Client: The target is the Spo0A C-terminal domain-containing protein from Ruminococcus sp., a sporulation initiation factor.

Target sequence: MKNIIKEAAKQNNVSVKEVHREIGAAIDEGMKCTDPYAIEFWKQFGGKKPTVEQFLKALSACVSSEISKA

Starting minibinder: SRRARRRARRSLRRLRRRFGLPRSIIILAEALFLILEEEFPGVSVPEIIQAIFRMFYRPLGVKSERGSPASVIEFAARLQ

A model of the two together, with the target as the first chain:
Amino acid sequence: MKNIIKEAAKQNNVSVKEVHREIGAAIDEGMKCTDPYAIEFWKQFGGKKPTVEQFLKALSACVSSEISKA
Amino acid sequence: SRRARRRARRSLRRLRRRFGLPRSIIILAEALFLILEEEFPGVSVPEIIQAIFRMFYRPLGVKSERGSPASVIEFAARLQ
Repeated sequence: MKNIIKEAAKQNNVSVKEVHREIGAAIDEGMKCTDPYAIEFWKQFGGKKPTVEQFLKALSACVSSEISKA
Repeated sequence: SRRARRRARRSLRRLRRRFGLPRSIIILAEALFLILEEEFPGVSVPEIIQAIFRMFYRPLGVKSERGSPASVIEFAARLQ
């Protein structure tokens, strides 16, 4: 996971701190949503804000599942 | 692979320019691409963006300044 974040930072010419900040902002905004799908997704974290690493693992699993359905 | 990453960045740049995707989504999509390409070597940014917008338009604060989620999904499908 750390190598992934470091590579994303390199590709966007930003620091690792900025990658964490940007993804953290996406988490903050996403947790405000009340759509039924959002509620189901965030349930897996027990109502607590996940770390960037926990979030990326969970989201990648969801995206992988969606791609596999095709 | 280095070529797959270049293609991913190019696709993401086109989507960003077409729809005005926020920086947080750009970085998220690249991170997901890097994670997923190990398991799915043929994965593409258009597929990832389609999945994000199909599943998470509102939940992740996913917004485009131009176009609807459906239009992003349709355009991304054409890039594949």

Consultant: All the structures and binding outcomes here are computed predictions, not measurements.

Client: The first mutant is S24R/E30T, in the binder's second helix. Ser24 lies against target Glu22, and Glu30 hydrogen-bonds to target Asn12. Could these substitutions cost the binder some of its grip?

Consultant: No, the predicted grip tightens, making this the best design so far. Arg24 reaches beyond target Glu22 to Ala25 and Ala26. Thr30 keeps the hydrogen bond and also meets target Ala8 and Gln11. Broader contact may help, as may a more positive charge near an acidic patch, but neither substitution can be credited alone.

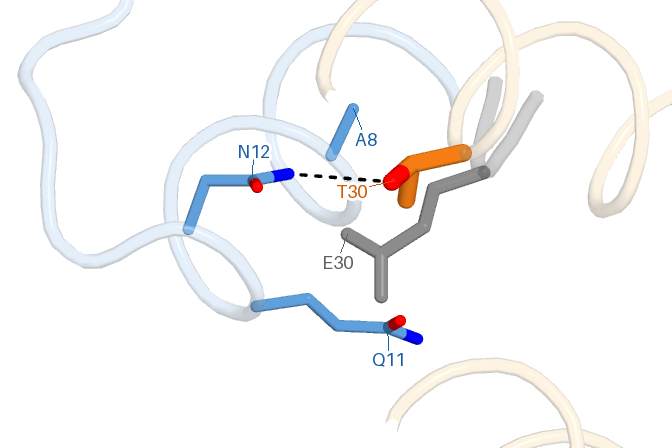
E30T beside target Ala8, Gln11 and Asn12, with the old side chain gray, the new one orange and target residues blue. The close-ups each come from a single predicted structure, whose polar contacts are dashed; only those that persist from model to model count as bonds in the text.

Client: Pro59, in the binder's third helix, now has no steady target contact. What does P59L do to the strength of the complex?

Consultant: It strengthens it greatly in the prediction, and is carried forward. The new leucine nestles against target Tyr37, Ala38 and Phe41, while binder Leu36 and Val43 pick up target Ile67. Covering that aromatic patch with a hydrophobic side chain probably helps, and removing proline may also steady the helix.

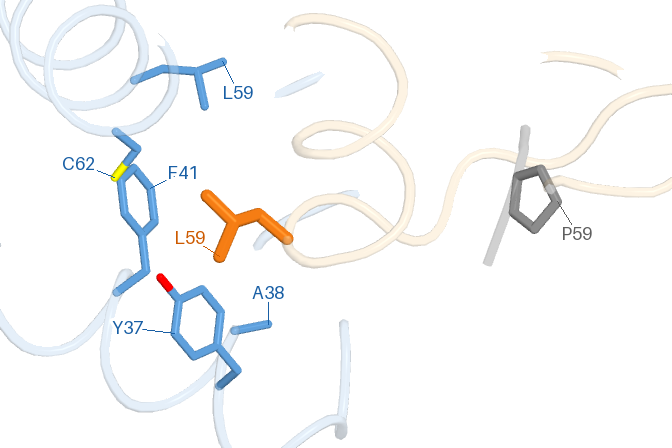
P59L, with the old binder laid onto the new pose, near target Tyr37, Ala38, Phe41, Leu59 and Cys62.

Client: Binder Phe40, in a loop, rests on target Ser64 and Ile67. Sort F40H into one of three bins: stronger binder, weaker binder, or no change.

Consultant: No predicted change, so Phe40 stays. Histidine keeps those neighbors and adds a hydrogen bond to target Ser64, which may merely offset its less hydrophobic ring.

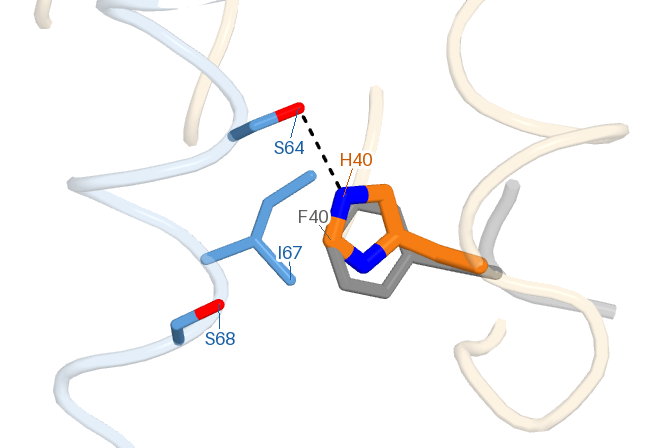
F40H beside target Ser64, Ile67 and Ser68.

Client: Met55, in the binder's third helix, touches target Cys62 and Val63. How does M55V bind compared with the best design so far?

Consultant: About equally well, by prediction, and it is not kept. Valine holds the same partners and adds target Glu66, so a shorter hydrophobic side chain seems sufficient here.

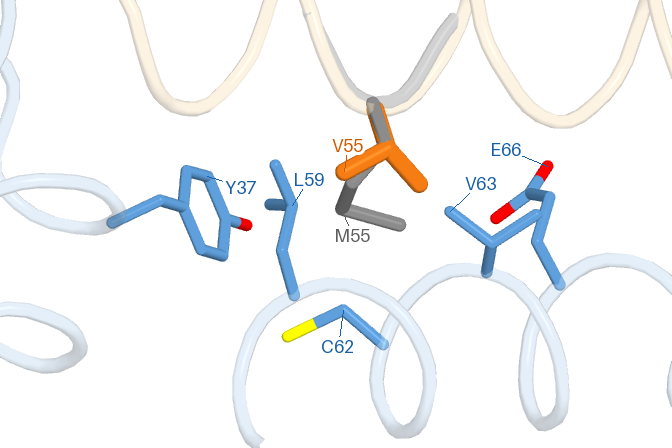
M55V among target Tyr37, Leu59, Cys62, Val63 and Glu66.

Client: In the binder's second helix, Ile27 sits among target Asn12, Val19, Glu22 and Ile23, and Ala31 faces target Leu56. Could I27L/A31F cost some grip?

Consultant: Yes, the modelled grip loosens, and the pair is dropped. Leu27 loses target Ile23. Phe31 extends to target Met1, Ile4 and Ile5, but binder Ile35 loses Met1. The ring may crowd a spot suited to alanine, or leucine may fit less well than isoleucine.

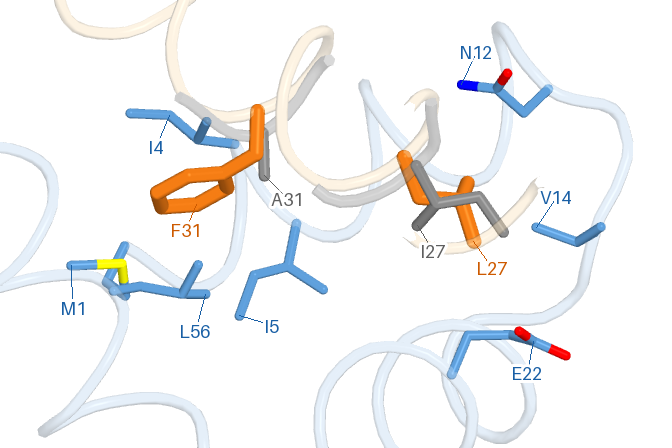
I27L/A31F with target Met1, Ile4, Ile5, Asn12, Val14, Glu22 and Leu56.

Client: Arg5, in the binder's first helix, only grazes target Glu7 and Gln11, and Ile27 sits as just described. What does R5Y/I27V do to the complex's strength?

Consultant: Nothing notable is predicted, so neither is adopted. Tyr5 just brushes target Gln11, while Val27 keeps all of isoleucine's partners, including target Ile23. Branching close to the backbone, which valine and isoleucine share, may suit this site.

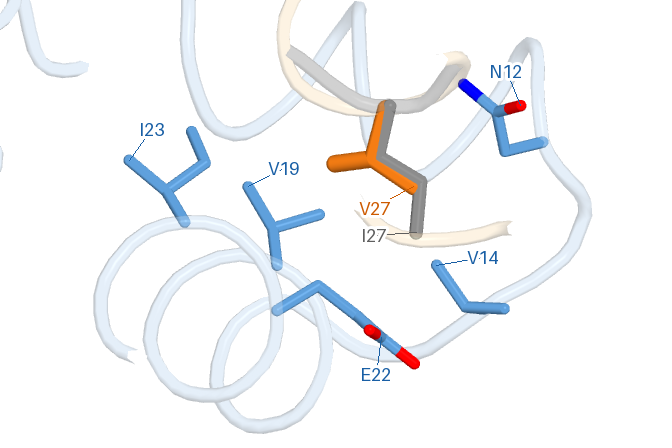
I27V among target Asn12, Val14, Val19, Glu22 and Ile23.

Client: Binder Ala8 has no steady target contact, and Leu34, in the second helix, lies on target Ile4, Glu7 and Ala8. Is A8V/L34F stronger, weaker or unchanged?

Consultant: Unchanged in the prediction, and set aside. Val8 hardly reaches target Gln11, while Phe34 keeps leucine's contacts and adds Gln11. There seems to be room for a ring, but no reward for one.

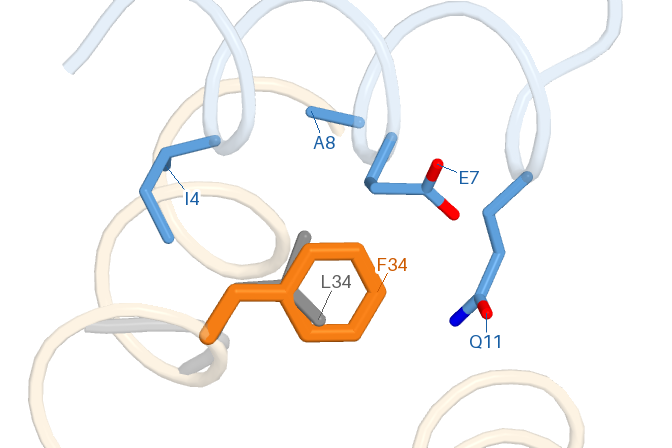
L34F beside target Ile4, Glu7, Ala8 and Gln11.

Client: Binder Leu32, also in the second helix, rests against target Leu56, Leu59 and Ser60. Describe how L32K compares with the best design so far.

Consultant: It is predicted to bind more weakly, so Leu32 stays. Lysine keeps those neighbors and hydrogen-bonds to target Ser60 and the backbone of target Leu56. These bonds probably cannot repay the cost of tucking a charge among leucines.

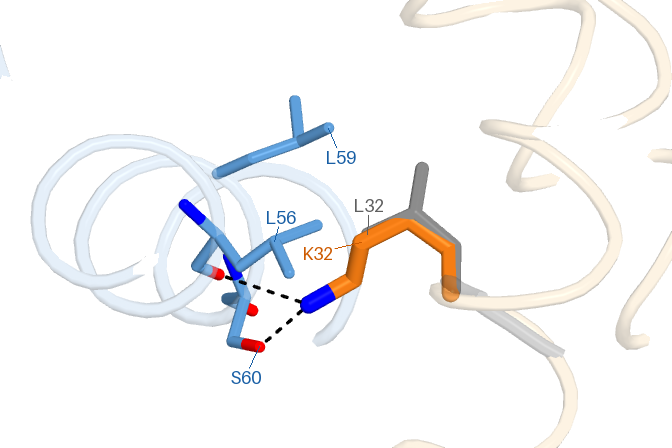
L32K against target Leu56, Leu59 and Ser60.

Client: Binder Arg5 and Leu32 sit as before, and Ala51, in the third helix, touches target Ile67. Could R5G/L32Y/A51I cost some grip?

Consultant: Yes, the predicted grip loosens sharply, and the mutant is discarded. Gly5 has no steady contact, and Ile51 adds target Val63. Tyr32 also reaches Val63 and hydrogen-bonds to the backbone of target Leu59 and Ser60. Meanwhile binder Ile27, Leu28 and Ala31 lose hydrophobic contacts, suggesting that the ring wedges their helix away. Glycine could also weaken the first helix, so the cause is uncertain.

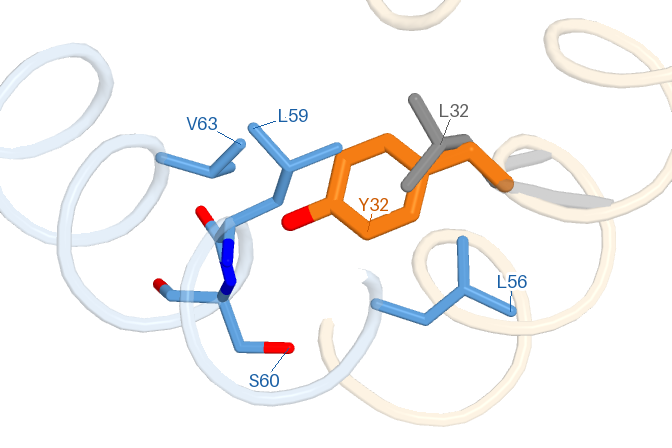
L32Y beside target Leu56, Leu59, Ser60 and Val63.

Client: Leu36, in the binder's second helix, meets target Val63, Ser64 and Ile67. Binder Leu60, in a loop, lies on target Trp42 and Phe55. What does L36Y/L60S do to the strength of the complex?

Consultant: The prediction has it much weaker, so both leucines remain. Tyr36 keeps the same partners, though binder Glu39 loses its hydrogen bond to target Ser64. Ser60 of the binder leaves the aromatic rings and only skims target Cys33 and Asp35. Losing that hydrophobic cover is a plausible cause, but tyrosine's bulk may contribute.

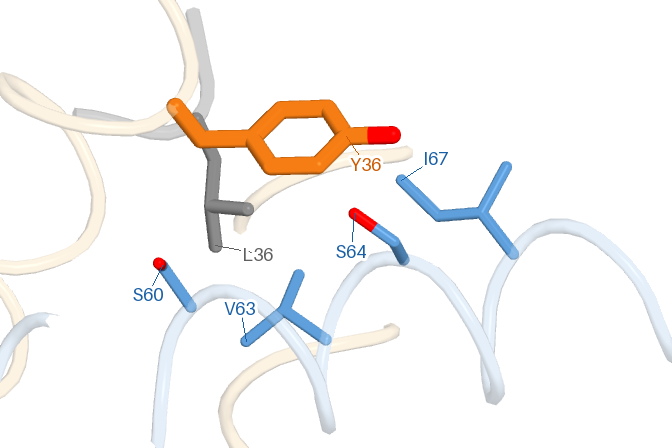
L36Y near target Ser60, Val63, Ser64 and Ile67.

Client: Back to binder Phe40, on target Ser64 and Ile67. Which bin does F40M belong in: stronger, weaker or no change?

Consultant: No change is predicted, and it is not kept. Methionine covers the same residues. Taken with the histidine result, this suggests a site that needs no particular side chain shape.

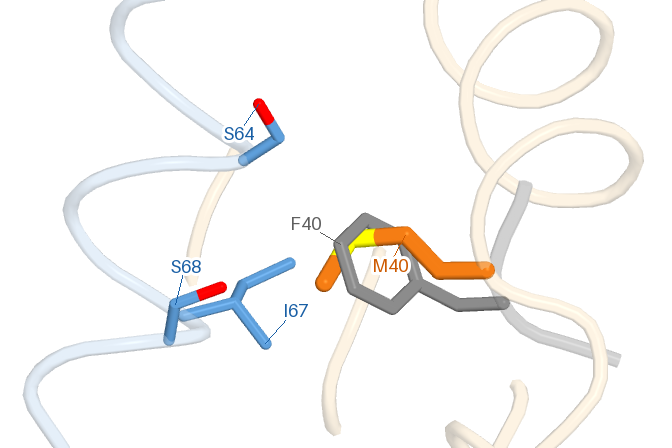
F40M beside target Ser64, Ile67 and Ser68.

Client: Binder Leu32 touches target Leu56, Leu59 and Ser60, binder Ala51 touches target Ile67, and Gly61, in a binder loop, grazes target Cys33. How does L32A/A51Y/G61P compare with the best design so far?

Consultant: It is predicted to bind more tightly and takes over as the best design so far. Ala32 makes only faint contact with target Leu56 and Leu59, while binder Ile35 gains target Leu56. Tyr51 lies across target Glu66 and Ile67, and Pro61 meets target Glu29. Alanine may let the helix settle, tyrosine adds surface, and proline may stiffen the loop, but their separate contributions are unknown.

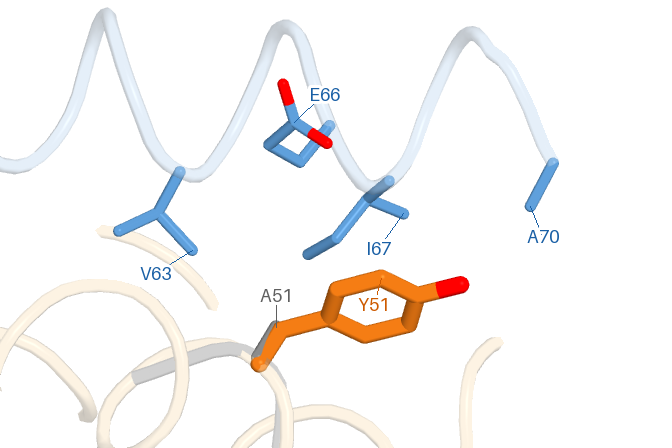
A51Y with target Val63, Glu66, Ile67 and Ala70.

Client: Binder Ile26 brushes target Asn12, binder Leu34 lies on target Ile4, Glu7 and Ala8, and binder Leu59 covers target Tyr37, Ala38 and Phe41. Could I26Q/L34F/L59I cost some grip?

Consultant: No, the computed grip stays about as before, and none is adopted. Gln26 remains marginal, and Phe34 again adds target Gln11. Ile59 trades target Ala38 for Phe55 and gains a backbone hydrogen bond with target Trp42. The aromatic patch appears to accept either branched hydrophobic side chain.

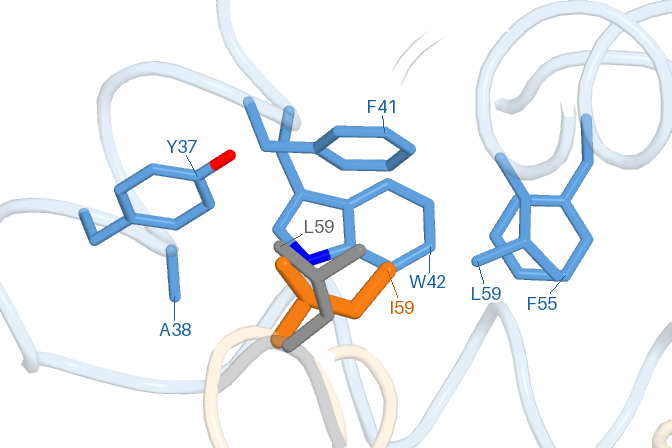
L59I among target Tyr37, Ala38, Phe41, Trp42, Phe55 and Leu59.

Client: Binder Glu39 hydrogen-bonds to target Ser64. In the binder's third helix, Ile52 skims target Val63 and Arg58 leans on target Tyr37. What does E39L/I52M/R58N do to the complex's strength?

Consultant: Nothing notable in the prediction, so it is passed over. Leu39 gives up the hydrogen bond, Met52 stays in light contact, and Asn58 still meets target Tyr37. The lost bond may be worth little, since water can replace such partners.

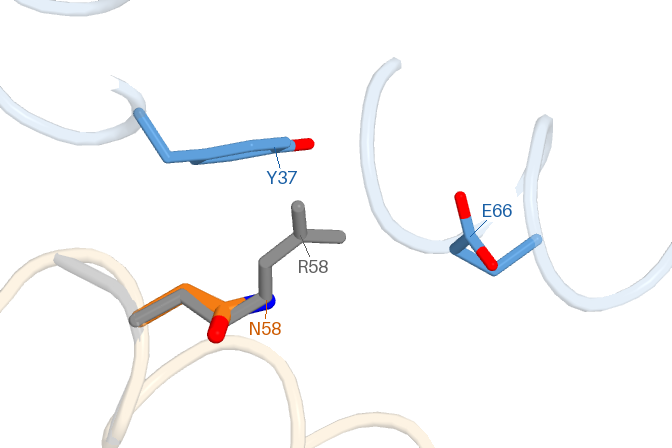
R58N near target Tyr37 and Glu66.

Client: Arg23, in the binder's second helix, makes slight contact with target Asn12. Sort R23E: stronger, weaker or no change?

Consultant: No predicted change, and Arg23 stays. Glutamate comes close to the like charge of target Glu18 without an evident penalty, perhaps because solvent screens the repulsion.

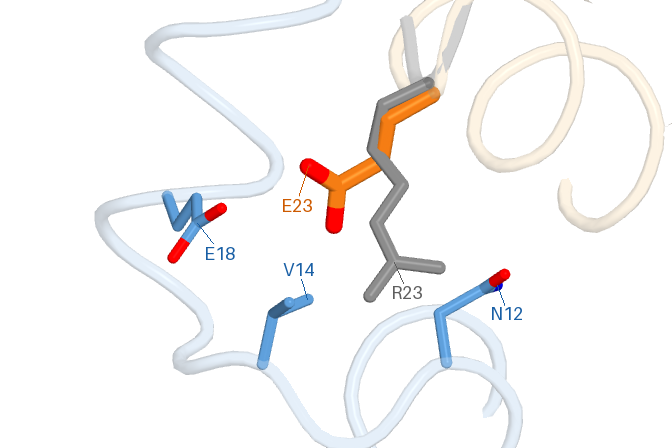
R23E near target Asn12, Val14 and Glu18.

Client: Binder Arg5 grazes target Glu7 and Gln11, binder Glu39 bonds to target Ser64, and binder Leu59 covers target Tyr37, Ala38 and Phe41. How does R5Q/E39N/L59I compare with the best design so far?

Consultant: It is expected to bind about the same, and is not carried forward. Gln5 stays peripheral, Asn39 has no steady contact, and Ile59 repeats its earlier contacts. Again the Glu39 hydrogen bond looks dispensable.

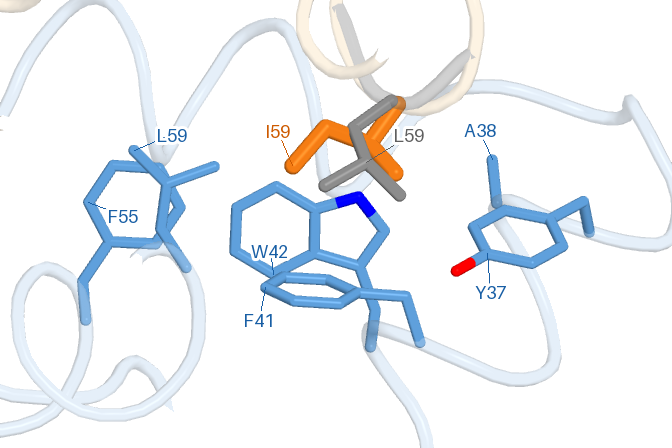
L59I beside target Tyr37, Ala38, Phe41, Trp42, Phe55 and Leu59.

Client: Binder Ala32 lightly touches target Leu56 and Leu59. Could A32S cost some grip?

Consultant: No, the predicted grip holds steady, and Ala32 stays. Serine makes the same faint contacts, so a small, uncharged polar group seems to fit.

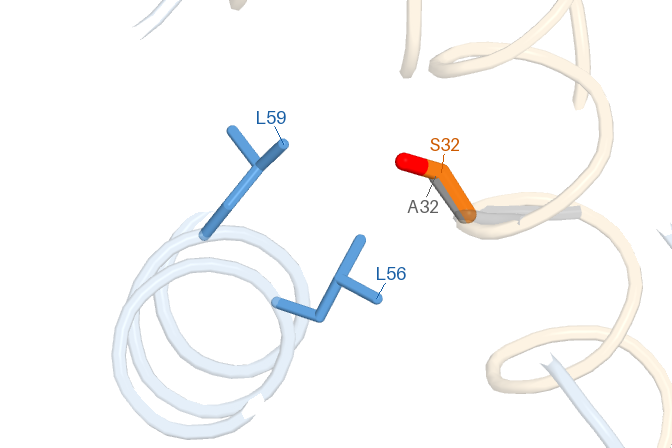
A32S beside target Leu56 and Leu59.

Client: Which design is best overall?

Consultant: The one carrying S24R/E30T, P59L and L32A/A51Y/G61P. It is predicted to bind far better than the start, with a confidently modelled interface in which binder Arg24 also forms a salt bridge with target Glu29.

Final sequence: SRRARRRARRSLRRLRRRFGLPRRIIILATAAFLILEEEFPGVSVPEIIQYIFRMFYRLLPVKSERGSPASVIEFAARLQ

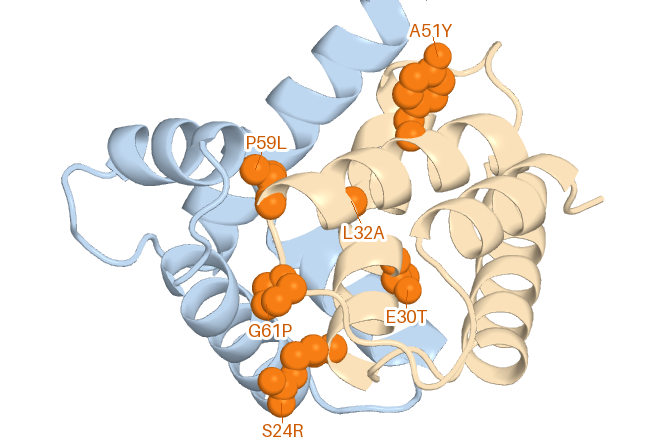
The whole final complex, with the target pale blue, the binder pale orange and side chains that differ from the start as orange spheres.

Client: So what does this target want from a binder?

Consultant: The predictions favor broad hydrophobic contact from the binder's second and third helices. The clearest gain is leucine at binder position 59, over target Tyr37, Ala38 and Phe41, where isoleucine also appears to serve. Binder Ile27, Leu28, Ala31, Leu34, Ile35, Leu36 and Met55 carry much of the remaining interface, with valine tolerated at 27 or 55. Arg24 with Thr30 is favored as a pair, and Ala32, Tyr51 and Pro61 as a group. Binder positions 23, 39 and 40 look forgiving.

The predictions favor keeping binder position 32 small and uncharged, and count against lysine there. They also disfavor the combinations that put aromatic rings at binder positions 31, 32 or 36, the last of which also removed Leu60, though those substitutions are never seen alone. Extra hydrogen bonds do not by themselves improve predicted binding, and hydrophobic fit appears to matter more.